# A nanobody against a Chitinophaga SRPBCC domain protein

An aspartate on a loop gave this site its most distinctive feature: a negative charge beside a stretch of strands bearing glycines, a proline and aliphatic side chains. The target was an SRPBCC domain-containing protein from Chitinophaga, and the binder was a nanobody. All structures and outcomes were computed, so each effect reflects how a modelled interface was rated, not a measurement.

Target sequence: MMQILDKNITIEAPVGKVWAAITDIRSMREWMGGDELQLEVATSWEVGSPLVIRGFHHVRFENRGVVLEYVPERVMAYSFLSSVSRLPDVTENYSVVRFELKEEGAHTALSLQLSNFPTETIYHHLNFYWNSTLMMLKRKVEG

Starting nanobody: EVQLVESGGGLVQAGGSLRLSCVASGINFRSELMAWYRQPPGNERDWVATILSTRIYYADSVKGRFTVSRDNAKNTLYLQMNSLEPEDTATYYCWDVTRNIWGQGTLVTVSS

The predicted pose of the binder on its target:
């Protein structure tokens, strides 16, 4: 049962700076996809409001879901279903991305939890994508 | 071809109630993710409520006063608005988030 993927990194920056990077729309476009994915992010960060990420990677894609948690400088979580999965738009097909931040002196411990993987392909894709993407986030915040 | 059409708007006194409808044509009402937004005169669109399957979320400003419901047999999403306040005056839109389709809106005016 592949229920949860946990990824943990330490970012050598204050929690406020890390929080700004993961919640500011312009910043998200940069570290999540750079220029290659042409990302657009639409959200108001209200718990329960829609969150939509659109981009281009060989084809146009949309990841759409809702904001699940938003506690400043501590927790941000959202659900999503990707258009490229070609899965039915039903609740069981929505995956969850959850960031948790903890202050560790002048640094931030960032935990990323990925959950609900309708297919093994989605599991491997999310695992691969977030391994590299978390390093891009770290570099952006520290550089 | 998929279209969303809102109806039920109008003029109502503060404290009153209205029920808005959003009828979806040409679709199976199995889209799990839909939302209500509103645009006050001269302002940006604001989030009102979201439905994802059976889970319903409300903006703090309408919580307890507004209720979302769905009738799959009629392909209709409803917004029941009670205890209306002048600040609720806006054009109300429904959004099929999955298909990225907006309705044309229905105007609600709440007078004191």
């Amino acid at each position: 049962m592949m229920q949860i993927l946990d990824k943990n990194i330490t970012i050598e920056a204050p929690v406020g700076k890390v929080w700004a990077a993961i919640t500011d729309i312009r910043s998200m476009r940069e570290w999540m996809g750079g220029d290659e994915l042409q990302l657009e992010v639409a959200t108001s960060w209200e718990v329960g409001s829609p969150l939509v990420i659109r981009g281009f990677h060989h084809v146009r894609f949309e990841n759409r879901g809702v904001v699940l948690e938003y506690v400043p400088e501590r927790v941000m979580a959202y659900s999503f279903l990707s258009s490229v999965s070609r899965l039915p738009d039903v609740t069981e097909n929505y995956s969850v991305v959850r960031f948790e931040l903890k202050e560790e002196g002048a640094h931030t411990a960032l935990s990323l939890q990925l959950s609900n993987f309708p297919t093994e392909t989605i599991y491997h894709h999310l695992n691969f994508y977030w391994n590299s993407t978390l390093m891009m986030l770290k570099r952006k915040v520290e550089g | 071809e998929v279209q969303l059409v809102e109806s039920g708007g109008g003029l109502v006194q503060a404290g009153g109630s209205l029920r808005l409808s959003c009828v979806a044509s040409g679709i199976n009402f199995r889209s799990e993710l839909m939302a209500w937004y509103r645009q006050p005169p001269g302002n940006e669109r604001d989030w009102v409520a979201t439905i994802l399957s059976t889970r319903i979320y409300y903006a703090d400003s309408v919580k307890g006063r507004f209720t979302v419901s769905r009738d799959n047999a009629k392909n209709t999403l409803y917004l029941q608005m009670n205890s209306l306040e002048p600040e609720d005056t806006a054009t109300y839109y429904c959004w099929d988030v999955t298909r990225n389709i907006w309705g044309q809106g229905t105007l609600v005016t709440v007078s004191s």

Numbering runs sequentially along each chain, not by an antibody scheme. At the start, the nanobody's CDR1 and CDR3 met that aspartate, target D89. CDR2 reached target G48, T91 and Y94, while framework residues Y37 and W47 covered target E46 and G48 to P50.

1. Swapping W to F at position 95, in CDR3, was predicted to be tolerated, and the starting design remained the running best. The tryptophan had rested against target P50 and V52, whereas the smaller phenylalanine made no consistent contact. That packing apparently contributed little.

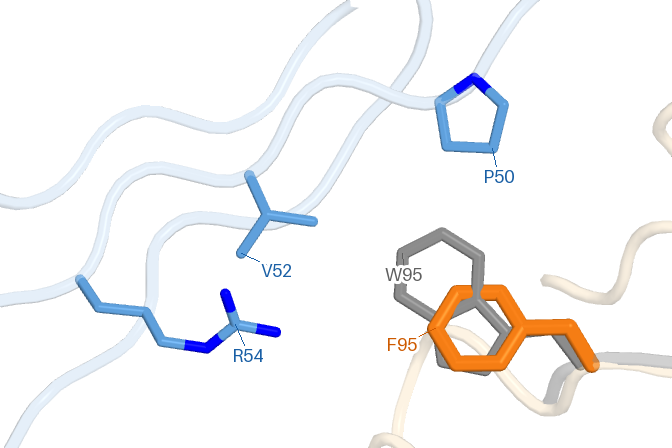
W to F at position 95 near target P50, V52 and R54, with the old side chain gray, the new one orange and target residues blue. These views use one predicted model apiece and draw its polar contacts as dashes; the discussion ignores those that don't recur across predictions.

2. A to F at position 35 in CDR1, together with T to A at position 50 in CDR2, ranked far lower. A35 had only grazed target P50, and T50 had hydrogen-bonded to the backbone of target G48. The candidate could not be placed reliably on the target. Crowding by the ring or loss of the hydroxyl could have been responsible.

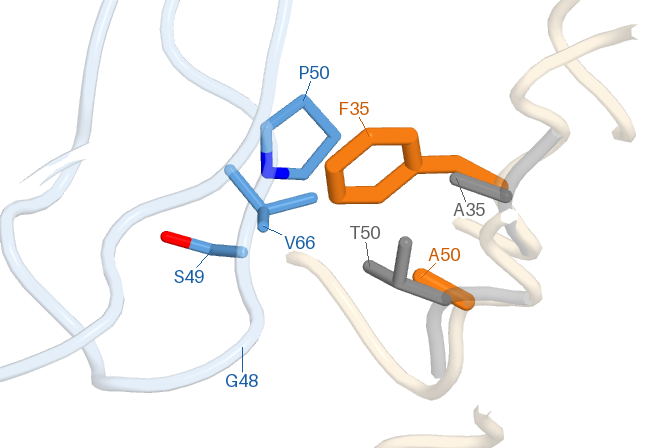
T to A at position 50 and A to F at position 35, laid onto the earlier pose near target G48, S49, P50 and V66.

3. With Y to F at position 57, in CDR2, the candidate scored below the running best. Both rings lay against target G48, where the absence of a side chain lets an aromatic face approach the backbone. The contacts did not explain why removing the hydroxyl mattered.

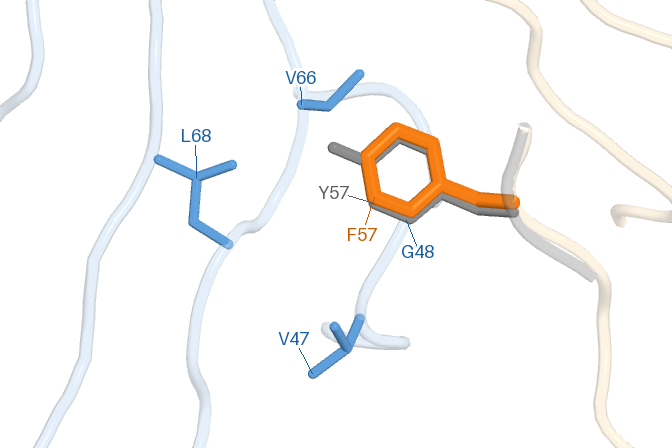
Y to F at position 57 near target V47, G48, V66 and L68.

4. E to K at position 32, in CDR1, left the ranking essentially unchanged and was not kept. Lysine, like glutamate, packed against target D89 and V90 and hydrogen-bonded to D89 through its backbone. Reversing the charge produced no salt bridge, suggesting that the main chain mattered more here.

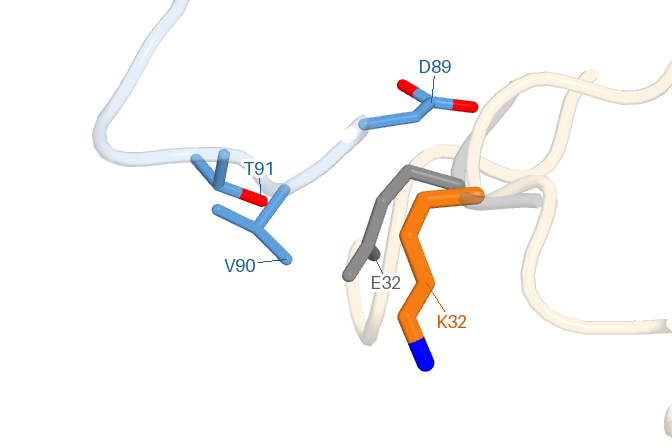
E to K at position 32 near target D89, V90 and T91.

5. The swap of S to R at position 53, in CDR2, was predicted to be severely damaging. Serine had hydrogen-bonded to target T91; arginine instead leaned on target V90 and formed a salt bridge with E92. An exposed ion pair often earns little in water, and this one probably could not replace the close fit of a small polar residue.

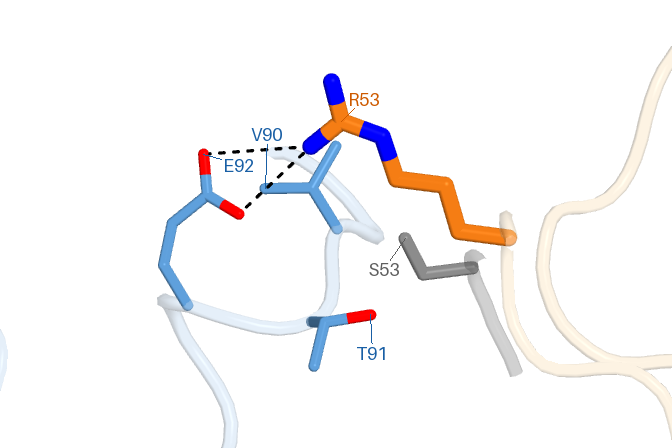
S to R at position 53 near target V90, T91 and E92.

6. E to A at position 32 ranked higher, and this candidate became the running best. Alanine preserved the backbone hydrogen bond and packing with target D89, although the V90 contact lapsed. Since lysine had brought no gain, shortening the side chain seemed a likelier explanation than removing the negative charge alone.

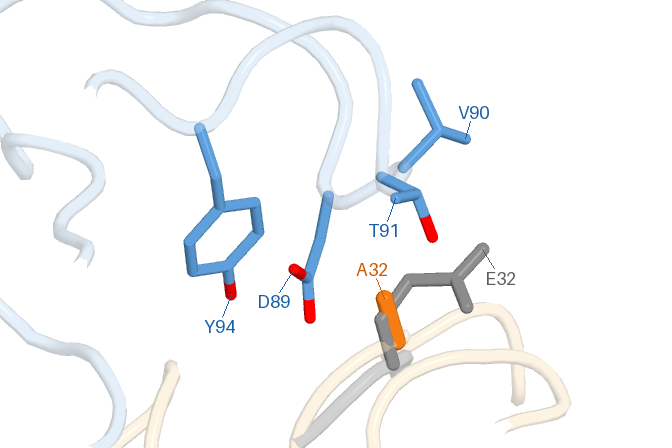
E to A at position 32 near target D89, V90, T91 and Y94.

7. Combining R to Y at position 30 in CDR1 with N to L at position 100 in CDR3 scored below the running best. Residue 30 only brushed target D89 in either form. N100 had been marginally in contact with target R54 and E62, and leucine packed against both, as well as V52. A nonpolar group may have suited those charged neighbours poorly, but neither swap was tested alone.

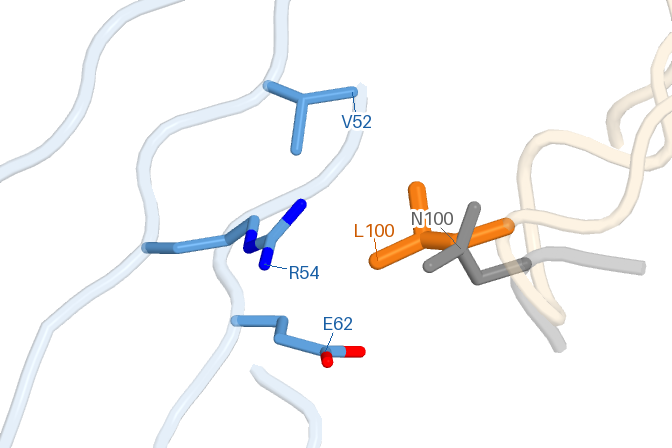
N to L at position 100 near target V52, R54 and E62.

8. A candidate with L to R at position 52, in CDR2, was predicted to bind much more weakly. Arginine retained leucine's contact with target Y94 and added a hydrogen bond to S79, but binder T98 lost a backbone hydrogen bond with target R64. The cost of partly burying a charge may have outweighed the new bond.

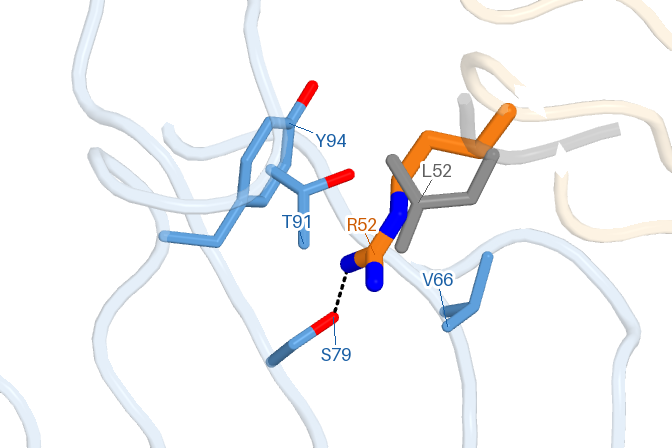
L to R at position 52 near target V66, S79, T91 and Y94.

9. L to T at position 33, in CDR1, ranked far below the running best. Leucine had packed against target R64 and G65 while its backbone bonded to D89. Threonine held no lasting contact, and binder T98 also lost its backbone bond with R64 and its packing against D89. Leucine's nonpolar reach appeared to help seat both loops.

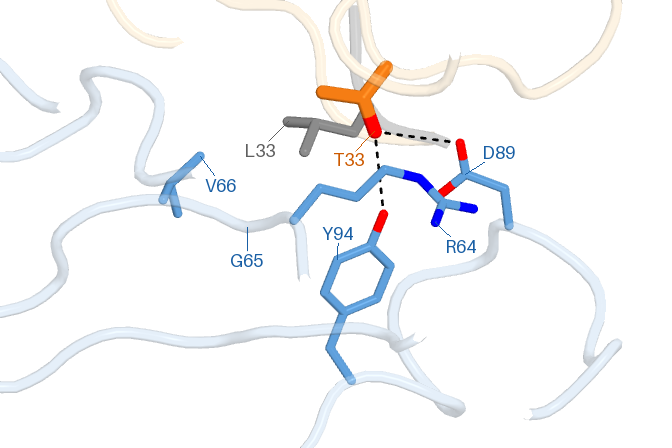
L to T at position 33 near target R64, G65, V66, D89 and Y94.

10. Changing T to V at position 98, in CDR3, was predicted to be advantageous and was carried forward. Replacing the hydroxyl with a methyl gave up a hydrogen bond to target D89 but added packing against L81, suggesting that this spot preferred a nonpolar group. The backbone bond with target R64 passed from binder residue 98 to V97, and binder N100 settled against R64. The gain came despite binder D96 now lying near the like charge of D89.

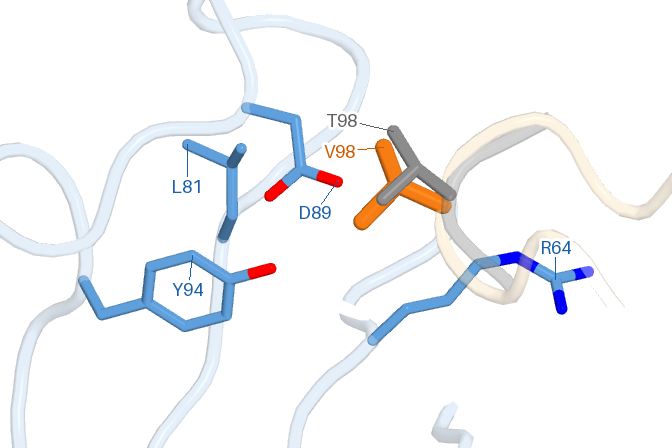
T to V at position 98 near target R64, L81, D89 and Y94.

11. L to W at position 52, paired with V to I at position 98, scored above the running best and replaced it. Tryptophan kept leucine's contacts with target T91 and Y94 and extended across V66, L68 and S79. Isoleucine added target R64 and Y94 to valine's contacts with L81 and D89. Both plausibly filled space around Y94 with uncharged bulk, although their contributions could not be separated.

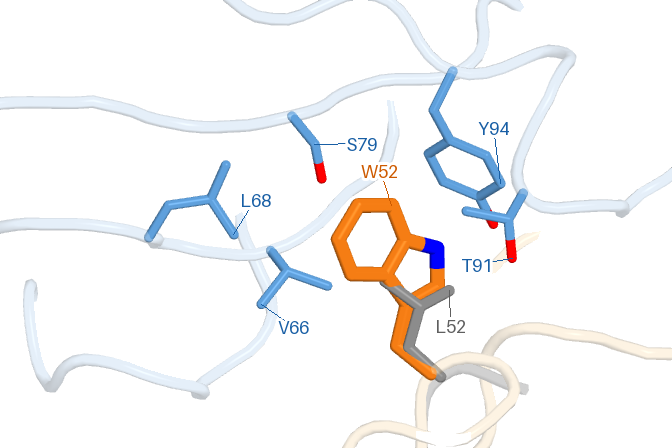
L to W at position 52 near target V66, L68, S79, T91 and Y94.

12. On this background, L to T at position 33 ranked lower. Threonine kept the backbone bond to target D89 and made further hydrogen bonds to D89 and Y94, but surrendered leucine's packing against G65, V66 and Y94. Binder A32 also lost its hold on D89. As in candidate 9, a short polar residue seemed a poor substitute for leucine.

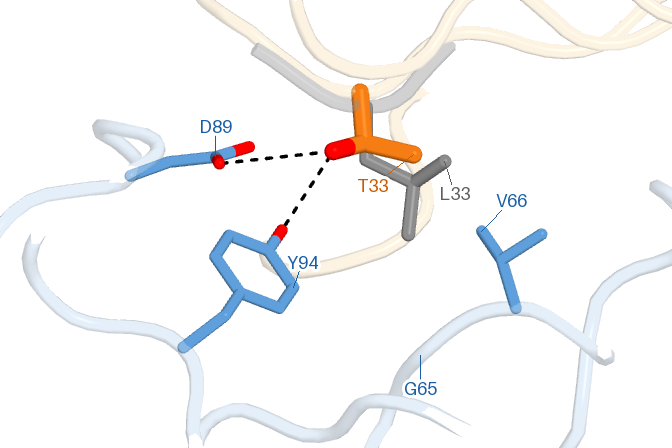
L to T at position 33 near target G65, V66, D89 and Y94.

13. Together, A to I at position 32 and L to Y at position 33 were predicted to weaken binding. Isoleucine reached target T91 and Y94 but lost the main-chain-to-main-chain hydrogen bond that alanine had by then formed with D89. Tyrosine added packing against target P50 and a hydrogen bond to the G65 backbone. Meanwhile binder W52 left T91 and binder V97 left P50, so the combined bulk may have displaced neighbouring loops.

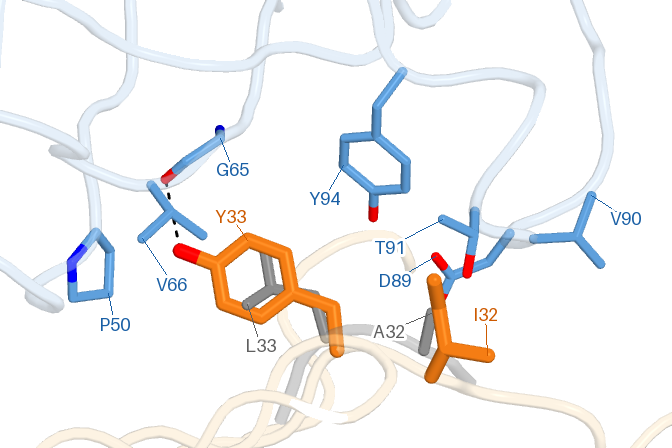
L to Y at position 33 and A to I at position 32 near target P50, G65, V66, D89 and Y94.

14. R to N at position 30 scored level with the running best, which stayed in place. Arginine had skimmed target D89 and V90, and asparagine skimmed only D89. The positive charge seemed to matter little at this edge of the interface.

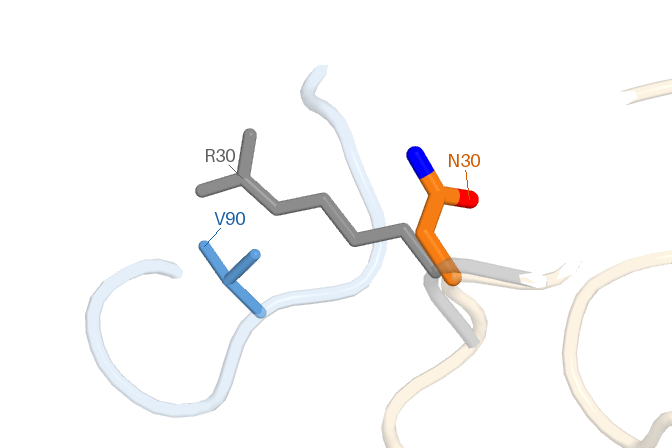
R to N at position 30 near target V90.

15. S to L at position 31 in CDR1, with S to M at position 53, ranked much lower. The serines had made only glancing contact with target D89 and T91, respectively. Their replacements packed against those same residues, but binder W52 lost its contact with T91. Methionine may have competed with the tryptophan for space, though the leucine could also have contributed.

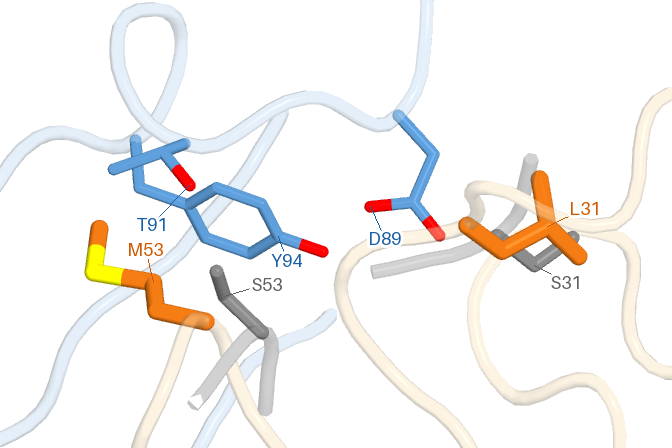
S to M at position 53 and S to L at position 31 near target D89, T91 and Y94.

16. Predicted binding was far weaker with T to Q at position 50 and S to E at position 53. T50 had bonded to the target G48 backbone, and S53 had sat just within reach of target T91. No dependable binding arrangement emerged for these longer side chains, so the loss could not be traced to either swap.

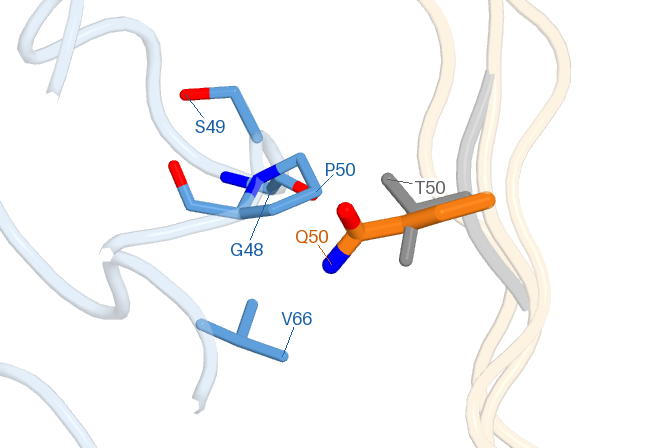
T to Q at position 50, laid onto the earlier pose near target G48, S49, P50 and V66.

The best design overall was candidate 11, which differed from the start by E to A at position 32, L to W at position 52 and T to I at position 98. It ranked far higher than the starting nanobody, and its interface was predicted with confidence.

Final nanobody: EVQLVESGGGLVQAGGSLRLSCVASGINFRSALMAWYRQPPGNERDWVATIWSTRIYYADSVKGRFTVSRDNAKNTLYLQMNSLEPEDTATYYCWDVIRNIWGQGTLVTVSS

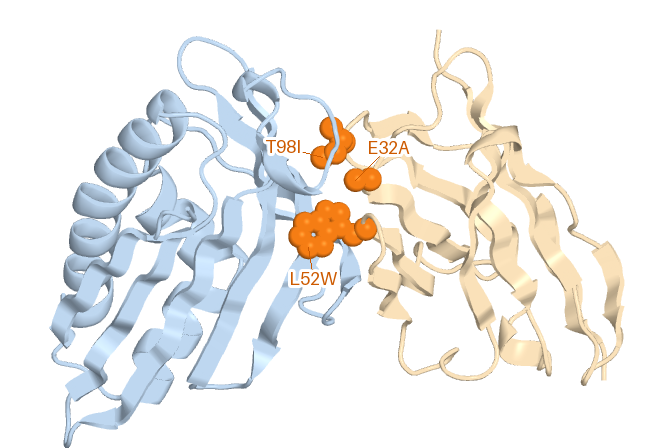
The whole final complex, with the target pale blue, the binder pale orange and side chains that differ from the start as orange spheres.

The predictions favored a binder that held target D89 through the backbone of positions 32 and 33, with a small alanine at 32 and leucine at 33 against target G65, V66 and Y94. They preferred a branched nonpolar residue at 98 beside target L81. The best combination paired isoleucine there with tryptophan at 52, spanning target V66, L68 and Y94. Near target G48, they favored tyrosine at 57 and retaining threonine at 50, although the latter was never changed alone. Binder positions 30 and 95 each tolerated a smaller residue.

The changes to avoid, by these predictions, were arginine at 52, threonine at 33, combined bulk at 32 and 33, and probably any long side chain in place of serine at 53. New hydrogen bonds or salt bridges did not compensate when existing contacts were disturbed.